Minibinder variants against Coprothermobacter GDP-mannose pyrophosphatase

Target sequence (possibly a single domain of the enzyme): MFKGKFLELELIQEKYEVVRRPAAVGALVYWCSQEKIVMVKHKRPAVNDWVWEIVAGIVEPGESLINAVEREVMEEVGLTVKSVVGLGSFYPTPGYSDEVIHLFYVEADNSKLNRNDTDEDLEPFALKIEDVWKLEHKDMKTLLSLYLSKAKGLLKNMNNG

Starting binder, 63 residues: MIKYFDTLKEAKEYAKKNIPDYYILLLGPLYDPDGDDAYVFDDKEDMKEFAKEFEKKYGLYNQ

The site centred on a target strand running from Val81 to Ser89, together with neighbouring Phe104 and Glu107 and a helix carrying Leu65, Ile66 and Glu70. Binder strand 2 paired with that strand through the backbone of Ile24 and Leu26, and the following loop laid Leu30 against target Gly86, Gly88 and Phe104. Binder helix 1 contributed Leu8 and Lys12, while helix 2 faced the target helix.

All structures were models, and every verdict on stronger, weaker or unchanged binding came from computation rather than measurement. Each variant was made from the best design so far, called the template, and compared with it. Mutations were always in the binder, and residues numbered above 63 always belong to the target.

I24V+L30S+K52E gave a large predicted loss. Val24 preserved the strand pairing, and Glu52 added hydrogen bonds to target Ser64 and Asn67. Ser30 also formed backbone-directed hydrogen bonds, but gave up leucine's contact with target Gly86 and its bond to Ser89, while binder Leu8 and Leu27 lost their packing. The new polar contacts apparently could not replace the lost nonpolar ones.

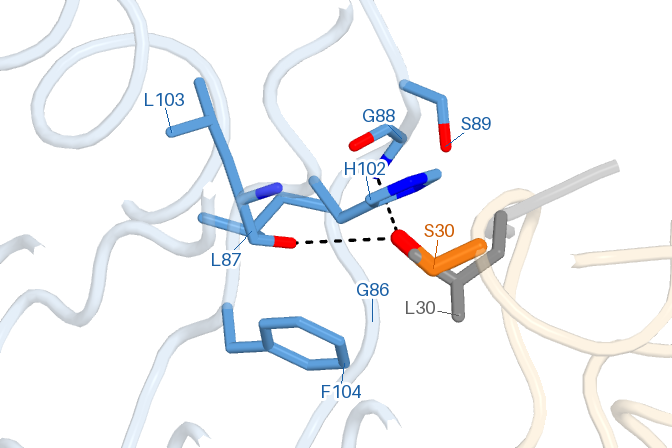
L30S near target Gly86, Gly88 and Phe104, with the old side chain in gray, the new one in orange and target residues in blue. Only one of the repeated predictions is pictured each time, with dashes for its possible hydrogen bonds; some don't hold up in repeat predictions, and the text doesn't count them.

With L25R+L26A+E55Y, predicted affinity fell sharply. The variant could not be placed reliably on the target. Leu25 and Leu26 had covered target Val84 and Val85, and Glu55 had accepted hydrogen bonds from the backbone of Leu65 and Ile66. A charge beside a valine, a shortened side chain or the missing carboxylate could each have contributed.

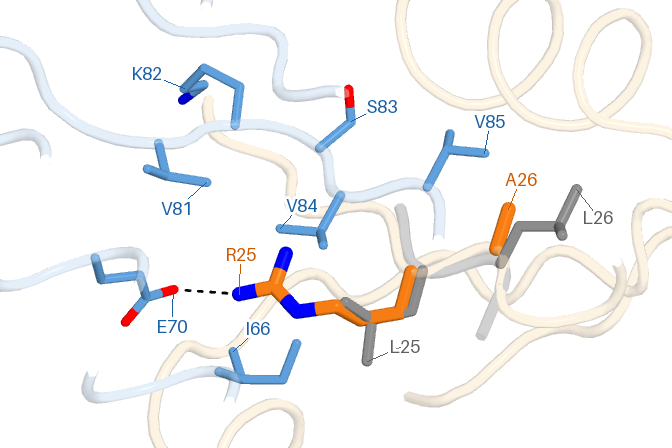
L25R and L26A with target Ile66, Val84 and Val85.

Y22G+L27I+L30F was a much poorer predicted binder. Its binding mode was uncertain too. Tyr22 had only grazed target Lys82, whereas Leu27 had rested on Ile66 and Leu30 on the patch around Phe104. Both replacements for leucine were hydrophobic, so shape may have mattered, although the flexible Gly22 could not be ruled out.

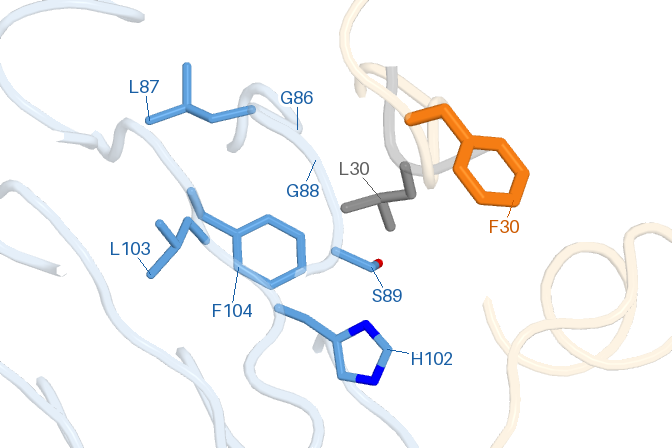
L30F beside target Gly86, Gly88 and Phe104.

K44L+A51L was predicted to be very harmful. No dependable model of the complex emerged. Leu44 could not reproduce the salt bridge from Lys44 to target Glu70, and Leu51 may have been too bulky where alanine had already reached Ile66.

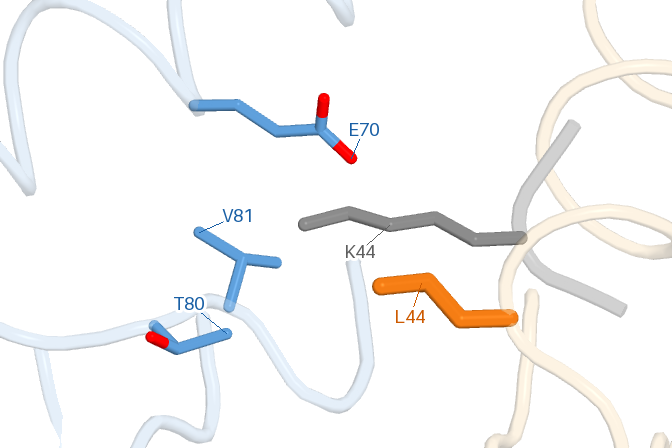
K44L near target Glu70, Thr80 and Val81.

Y22P+L26Q+P29G brought a predicted gain and became the template. Pro22, like the tyrosine, only brushed target Lys82. Gln26 retained the backbone hydrogen bonds to Val84 and Gly86 and the contact with Val85. Gly29 lay lightly along Gly86 to Gly88, where proline had pressed against Gly86, Leu87 and Lys152. No stronger contact explained the gain; moving the rigid proline from one loop to another may have suited the bound backbone.

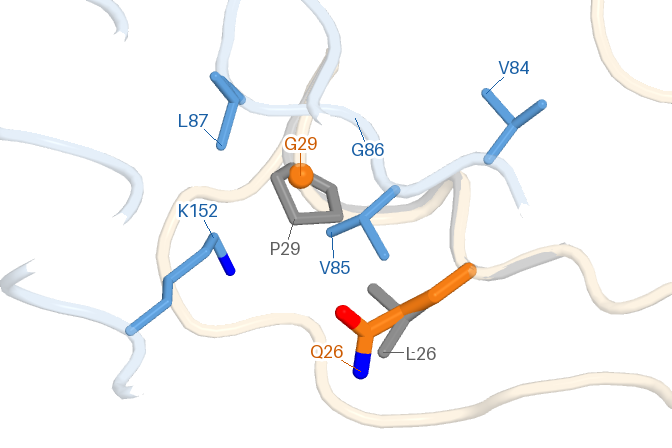
L26Q and P29G alongside target Val84 to Leu87 and Lys152.

Predicted affinity dropped steeply for L27Q+L30N+N62T. Gln27 let go of target Ile66. Asn30 stayed against Gly88 and hydrogen-bonded to the Ser89 backbone, but no longer covered Gly86 or Phe104. Thr62 picked up target Val59, and binder helix 2 made extra contacts. Exchanging two interface leucines for amides probably cost more than these additions returned.

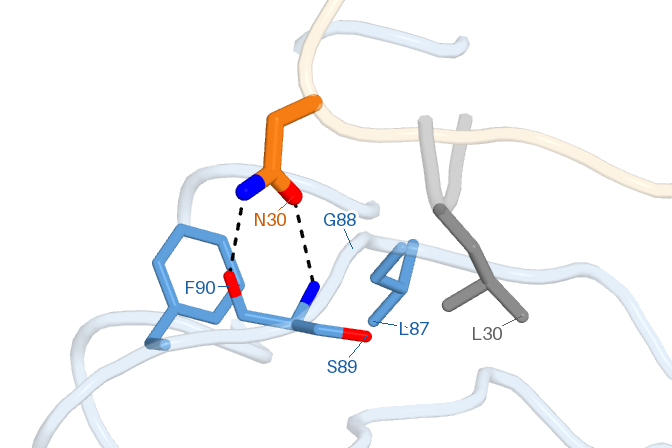
L30N with target Leu87 to Phe90, the old binder superimposed on the new pose.

Y4K+Y31V was a better predicted binder and replaced the template, adding to the three mutations already carried. Neither position made a steady target contact before or after. Elsewhere, binder Leu60 settled against target Leu65, while Gln26 and Leu27 loosened from Val85 and Ile66. The benefit was presumably indirect, perhaps acting through the binder's own fold, and could not be assigned to either mutation alone.

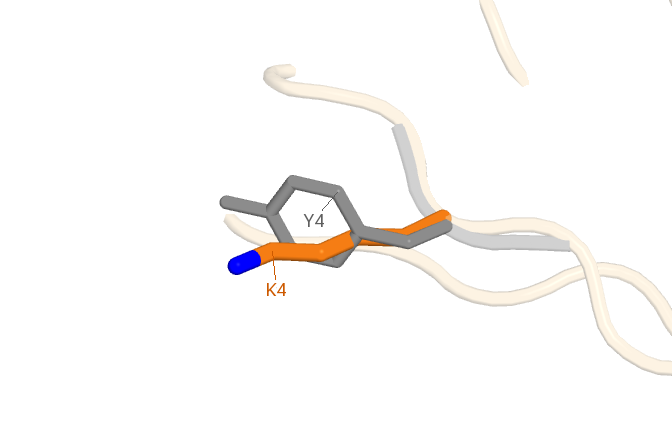
Y4K, with no target residue close enough to be drawn.

A large predicted loss followed L30P+E55Q. Pro30 touched target Leu87 in place of Gly86, Gly88 and Phe104, and the backbone hydrogen bond to Ser89 disappeared. Gln55 stayed against Leu65 but lost glutamate's bonds to the backbone of Leu65 and Ile66. Those backbone NH groups lay at the start of a helix, a place well suited to a negative charge, so either mutation could have been costly.

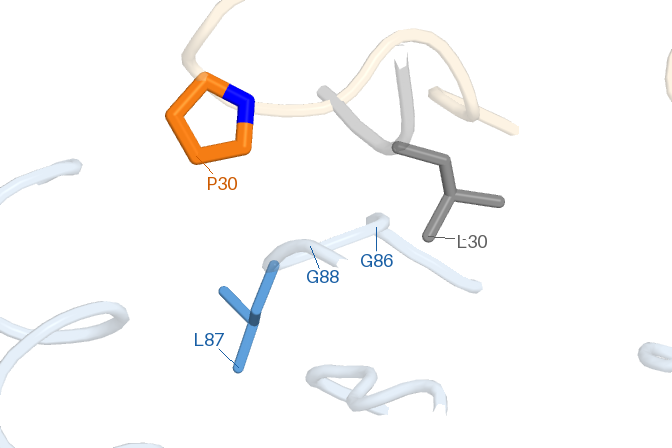
L30P near target Gly86, Leu87 and Gly88, the old binder overlaid on the new pose.

P22L+Q26S+Q63N was predicted to be harmful. Leu22 remained at the fringe of target Lys82, Ser26 kept the strand pairing and touched Val85, and Asn63 lost a faint contact with target Pro61 and Gly62. Binder Leu60 left Leu65, while binder Gly35 gained a backbone hydrogen bond to Lys152. These modest shifts offered no clear explanation.

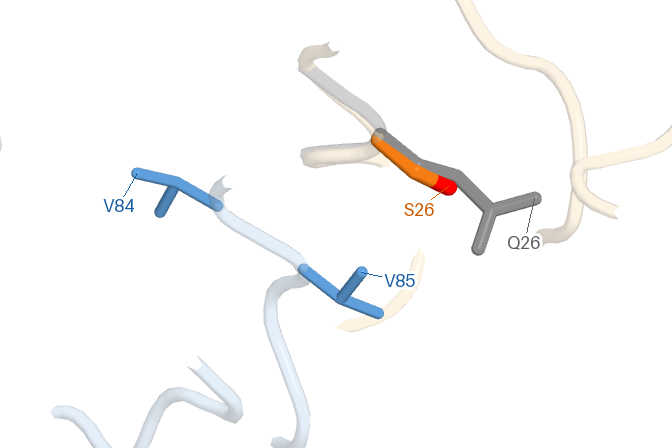
Q26S beside target Val84 and Val85.

For L8A+E55Q, predicted affinity fell a long way. Ala8 no longer reached target Val85. Gln55 held the backbone hydrogen bond to Leu65 but not the one to Ile66. Nearby, binder Leu60 left Leu65, and binder Tyr61 detached from target Gly62 and Ser64. The neutral amide seemed to anchor this region less well than glutamate, although the shortened residue 8 may have shared the blame.

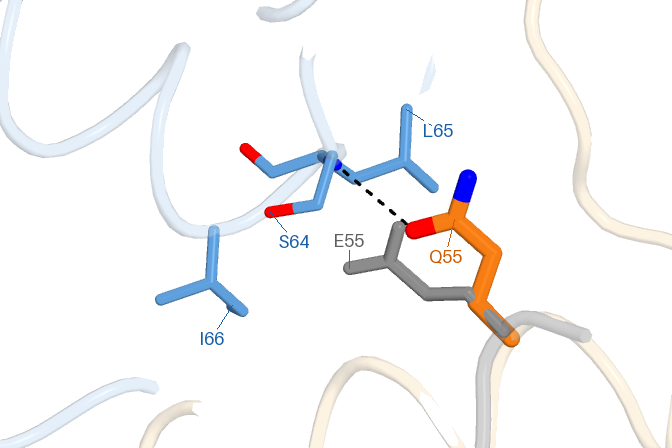
E55Q with target Ser64, Leu65 and Ile66.

L25V+L27Q produced a predicted loss. Val25 only skimmed target Val84, which leucine had met firmly. Leu27 had lightly touched Ile66, Val84, Gly86 and Phe104, and Gln27 retained just the Gly86 contact. Thinner coverage of this hydrophobic surface was a likely cause, despite new contacts from binder Met47 and Lys48 to the target helix.

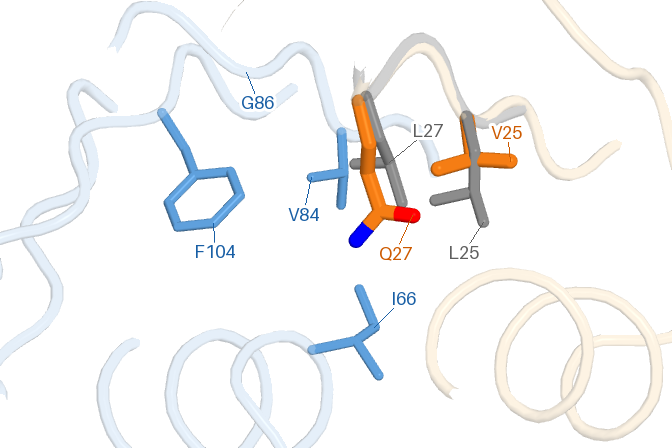
L25V and L27Q facing target Ile66, Val84, Gly86 and Phe104.

L27M+L60A+Y61H was a far poorer predicted binder. Met27 made a firmer contact with target Ile66 than leucine had. However, Ala60 lost Leu65, and His61 kept neither tyrosine's hydrogen bond to the target Gly62 backbone nor its contact with Ser64. The result suggested that the binder's C-terminal loop was a working part of the interface.

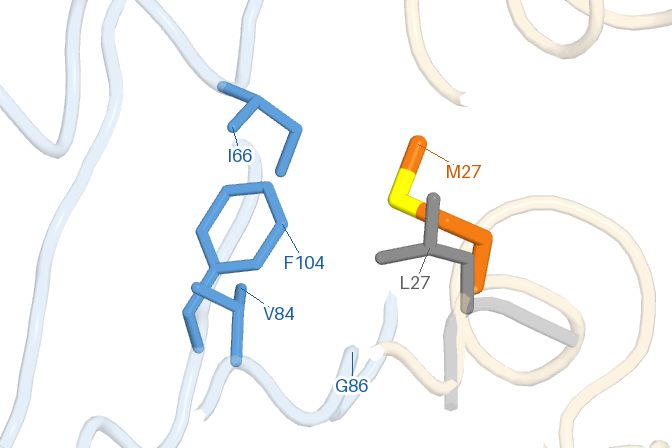
L27M among target Ile66, Val84, Gly86 and Phe104.

K12L+L30E was predicted to do considerable harm. Its position on the target could not be established with confidence. Leu12 removed the charge that had paired with target Glu107, and Glu30 introduced one where leucine had covered Phe104 and the two glycines. Both changes were plausible chemical mismatches.

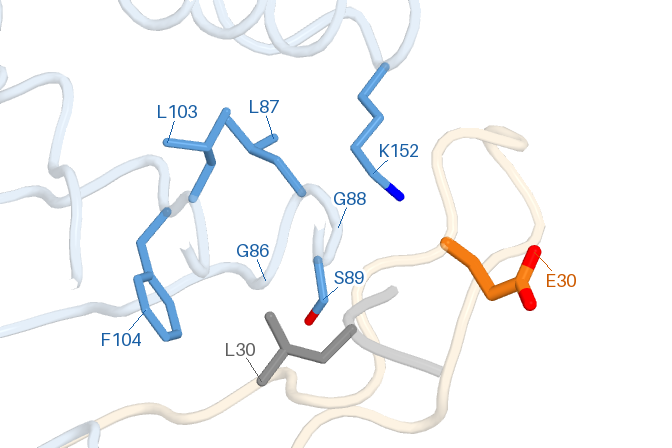
L30E near target Gly86, Gly88 and Phe104, the variant superimposed on the earlier design's pose.

Predicted affinity fell with L8P+K12R+K44R. Arg12 preserved the salt bridge to target Glu107 and added a hydrogen bond to Ser83, and Arg44 turned a marginal contact with Glu70 into a salt bridge. Pro8, like alanine earlier, lost Val85, and binder Leu60 slipped off Leu65. The lost packing, or strain from a proline in helix 1, may have outweighed the added polar contacts.

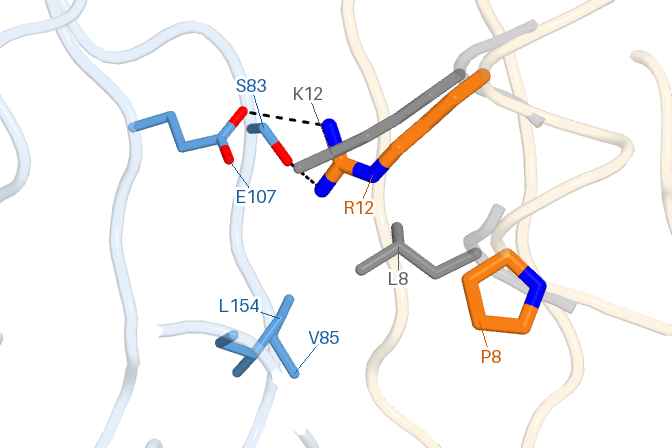
L8P and K12R with target Ser83, Val85 and Glu107.

I24M+L30I+Q63A came out as a poorer predicted binder. Met24 reproduced the strand pairing and the contact with target Ser83, and Ala63 remained peripheral. Ile30 still covered Gly86, Gly88 and Phe104 but lacked the backbone hydrogen bond to Ser89. Keeping that coverage may have made the loss milder than in the earlier position 30 variants, with branching next to the backbone perhaps spoiling the exact fit.

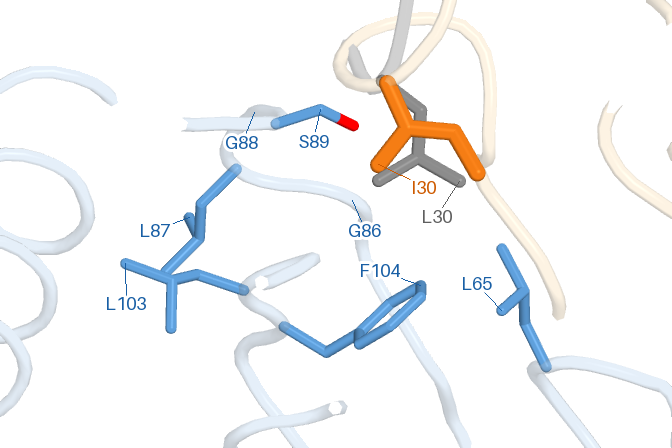
L30I beside target Gly86, Gly88, Ser89 and Phe104.

P22F+L25K+L30Q led to a large predicted loss. The modelling did not settle on a trustworthy complex. Pro22 had made little contact, but Lys25 and Gln30 put polar ends where leucines had covered target Val84 and Phe104. This resembled the earlier results with arginine at 25 and polar residues at 30.

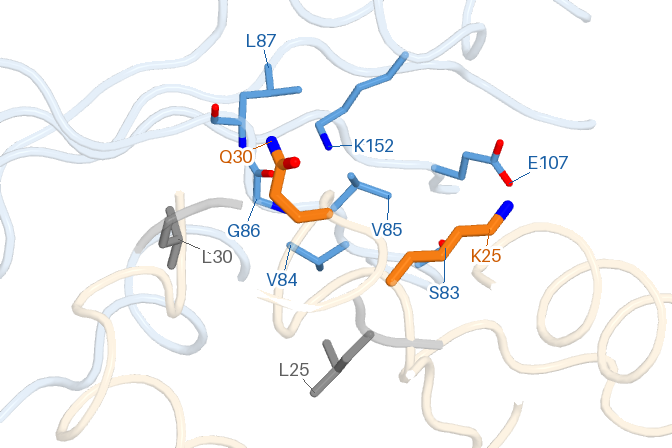
L25K and L30Q near target Val84 to Leu87, the variant overlaid on the earlier design's pose.

D21E+V31R+Q63N was predicted to weaken binding. Glu21 lost the salt bridge that aspartate had made with target Lys82, suggesting that side-chain length mattered as well as charge. Residue 31 still made no steady contact, Asn63 only brushed target Gly62, and binder Leu60 again left Leu65.

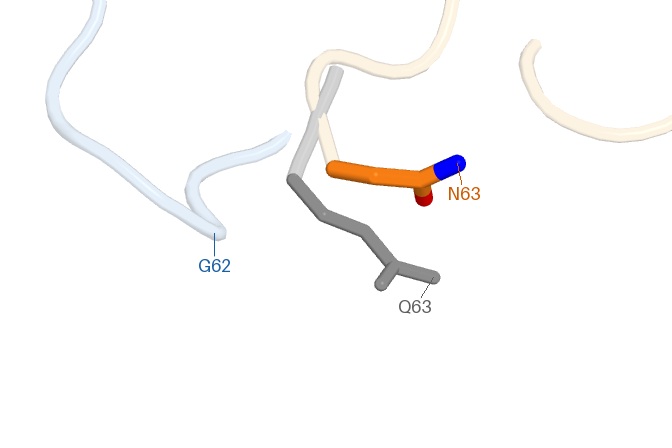
Q63N next to target Gly62.

With L25A+L60F, the predicted loss was large. Phe60 kept the contact with target Leu65 and extended to His102, but Ala25 hardly reached Val84. Together with the valine variant, this suggested that position 25 needed leucine's reach, although a poor fit of the larger ring at 60 remained possible.

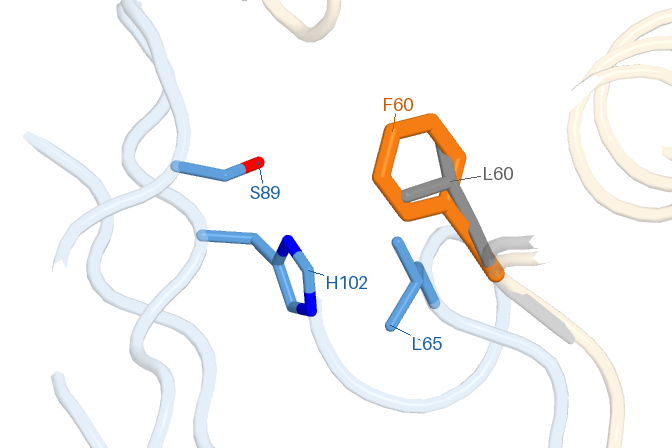
L60F with target Leu65, Ser89 and His102.

L30R+P33V+E55Q lowered predicted affinity greatly. Arg30 abandoned the Phe104 patch and only grazed target Lys152, while Val33 lost proline's slight contact with that lysine. Gln55 again bonded to the backbone of Leu65 but not Ile66, and binder Tyr61 shifted from target Gly62 and Ser64 to Leu65. Two likely anchors had been disturbed together.

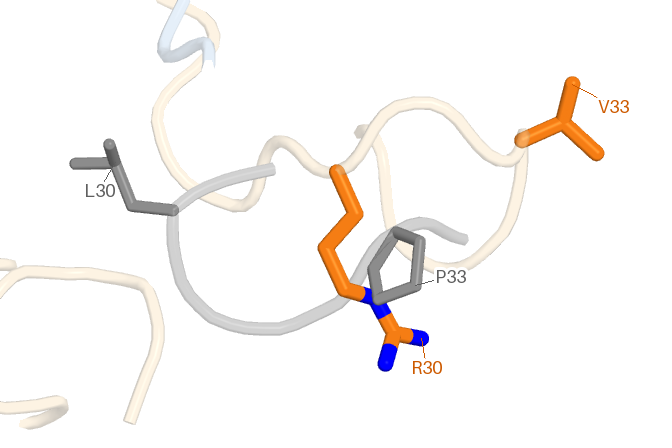
L30R and P33V, with the old binder laid over the new pose and no target residue near enough to be drawn.

The best design overall was the template carrying Y4K+Y22P+L26Q+P29G+Y31V. It was a much better predicted binder than the starting design, and its interface was modelled with confidence.

Final binder sequence: MIKKFDTLKEAKEYAKKNIPDPYILQLGGLVDPDGDDAYVFDDKEDMKEFAKEFEKKYGLYNQ

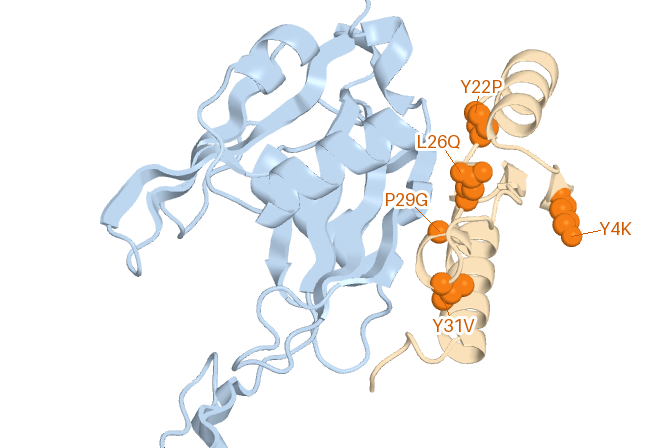
The whole final complex, with the target in pale blue, the binder in pale orange and side chains that differ from the start as orange spheres.

Because mutations always came in groups, the preferences of single positions remained inferences. The predictions favored a binder strand that paired through residues 24 and 26 with the backbone of target Lys82, Val84 and Gly86, with hydrophobic side chains of the right reach around it. Those were Leu25 on Val84, Leu8 on Val85, Leu27 near Ile66 and Leu30 over Gly86, Gly88 and Phe104. Every variant that replaced Leu30 lost predicted affinity, the one with isoleucine least. Position 26 accommodated a polar glutamine.

At the target helix, the predictions favored Glu55 accepting hydrogen bonds from the backbone of Leu65 and Ile66, a small Ala51 against Ile66, Leu60 on Leu65, and Tyr61 reaching target Gly62 and Ser64. Complementary charges lined the rim, with binder Lys12, Asp21 and Lys48 meeting target Glu107, Lys82 and Glu70.

The predicted gains came from mutation sets that left these anchors in place and largely changed residues with little or no target contact. The changes to avoid, on these predictions, were shortening or charging the interface leucines, neutralizing Glu55, trimming Leu60 and Tyr61, and trading hydrophobic coverage for extra hydrogen bonds or salt bridges.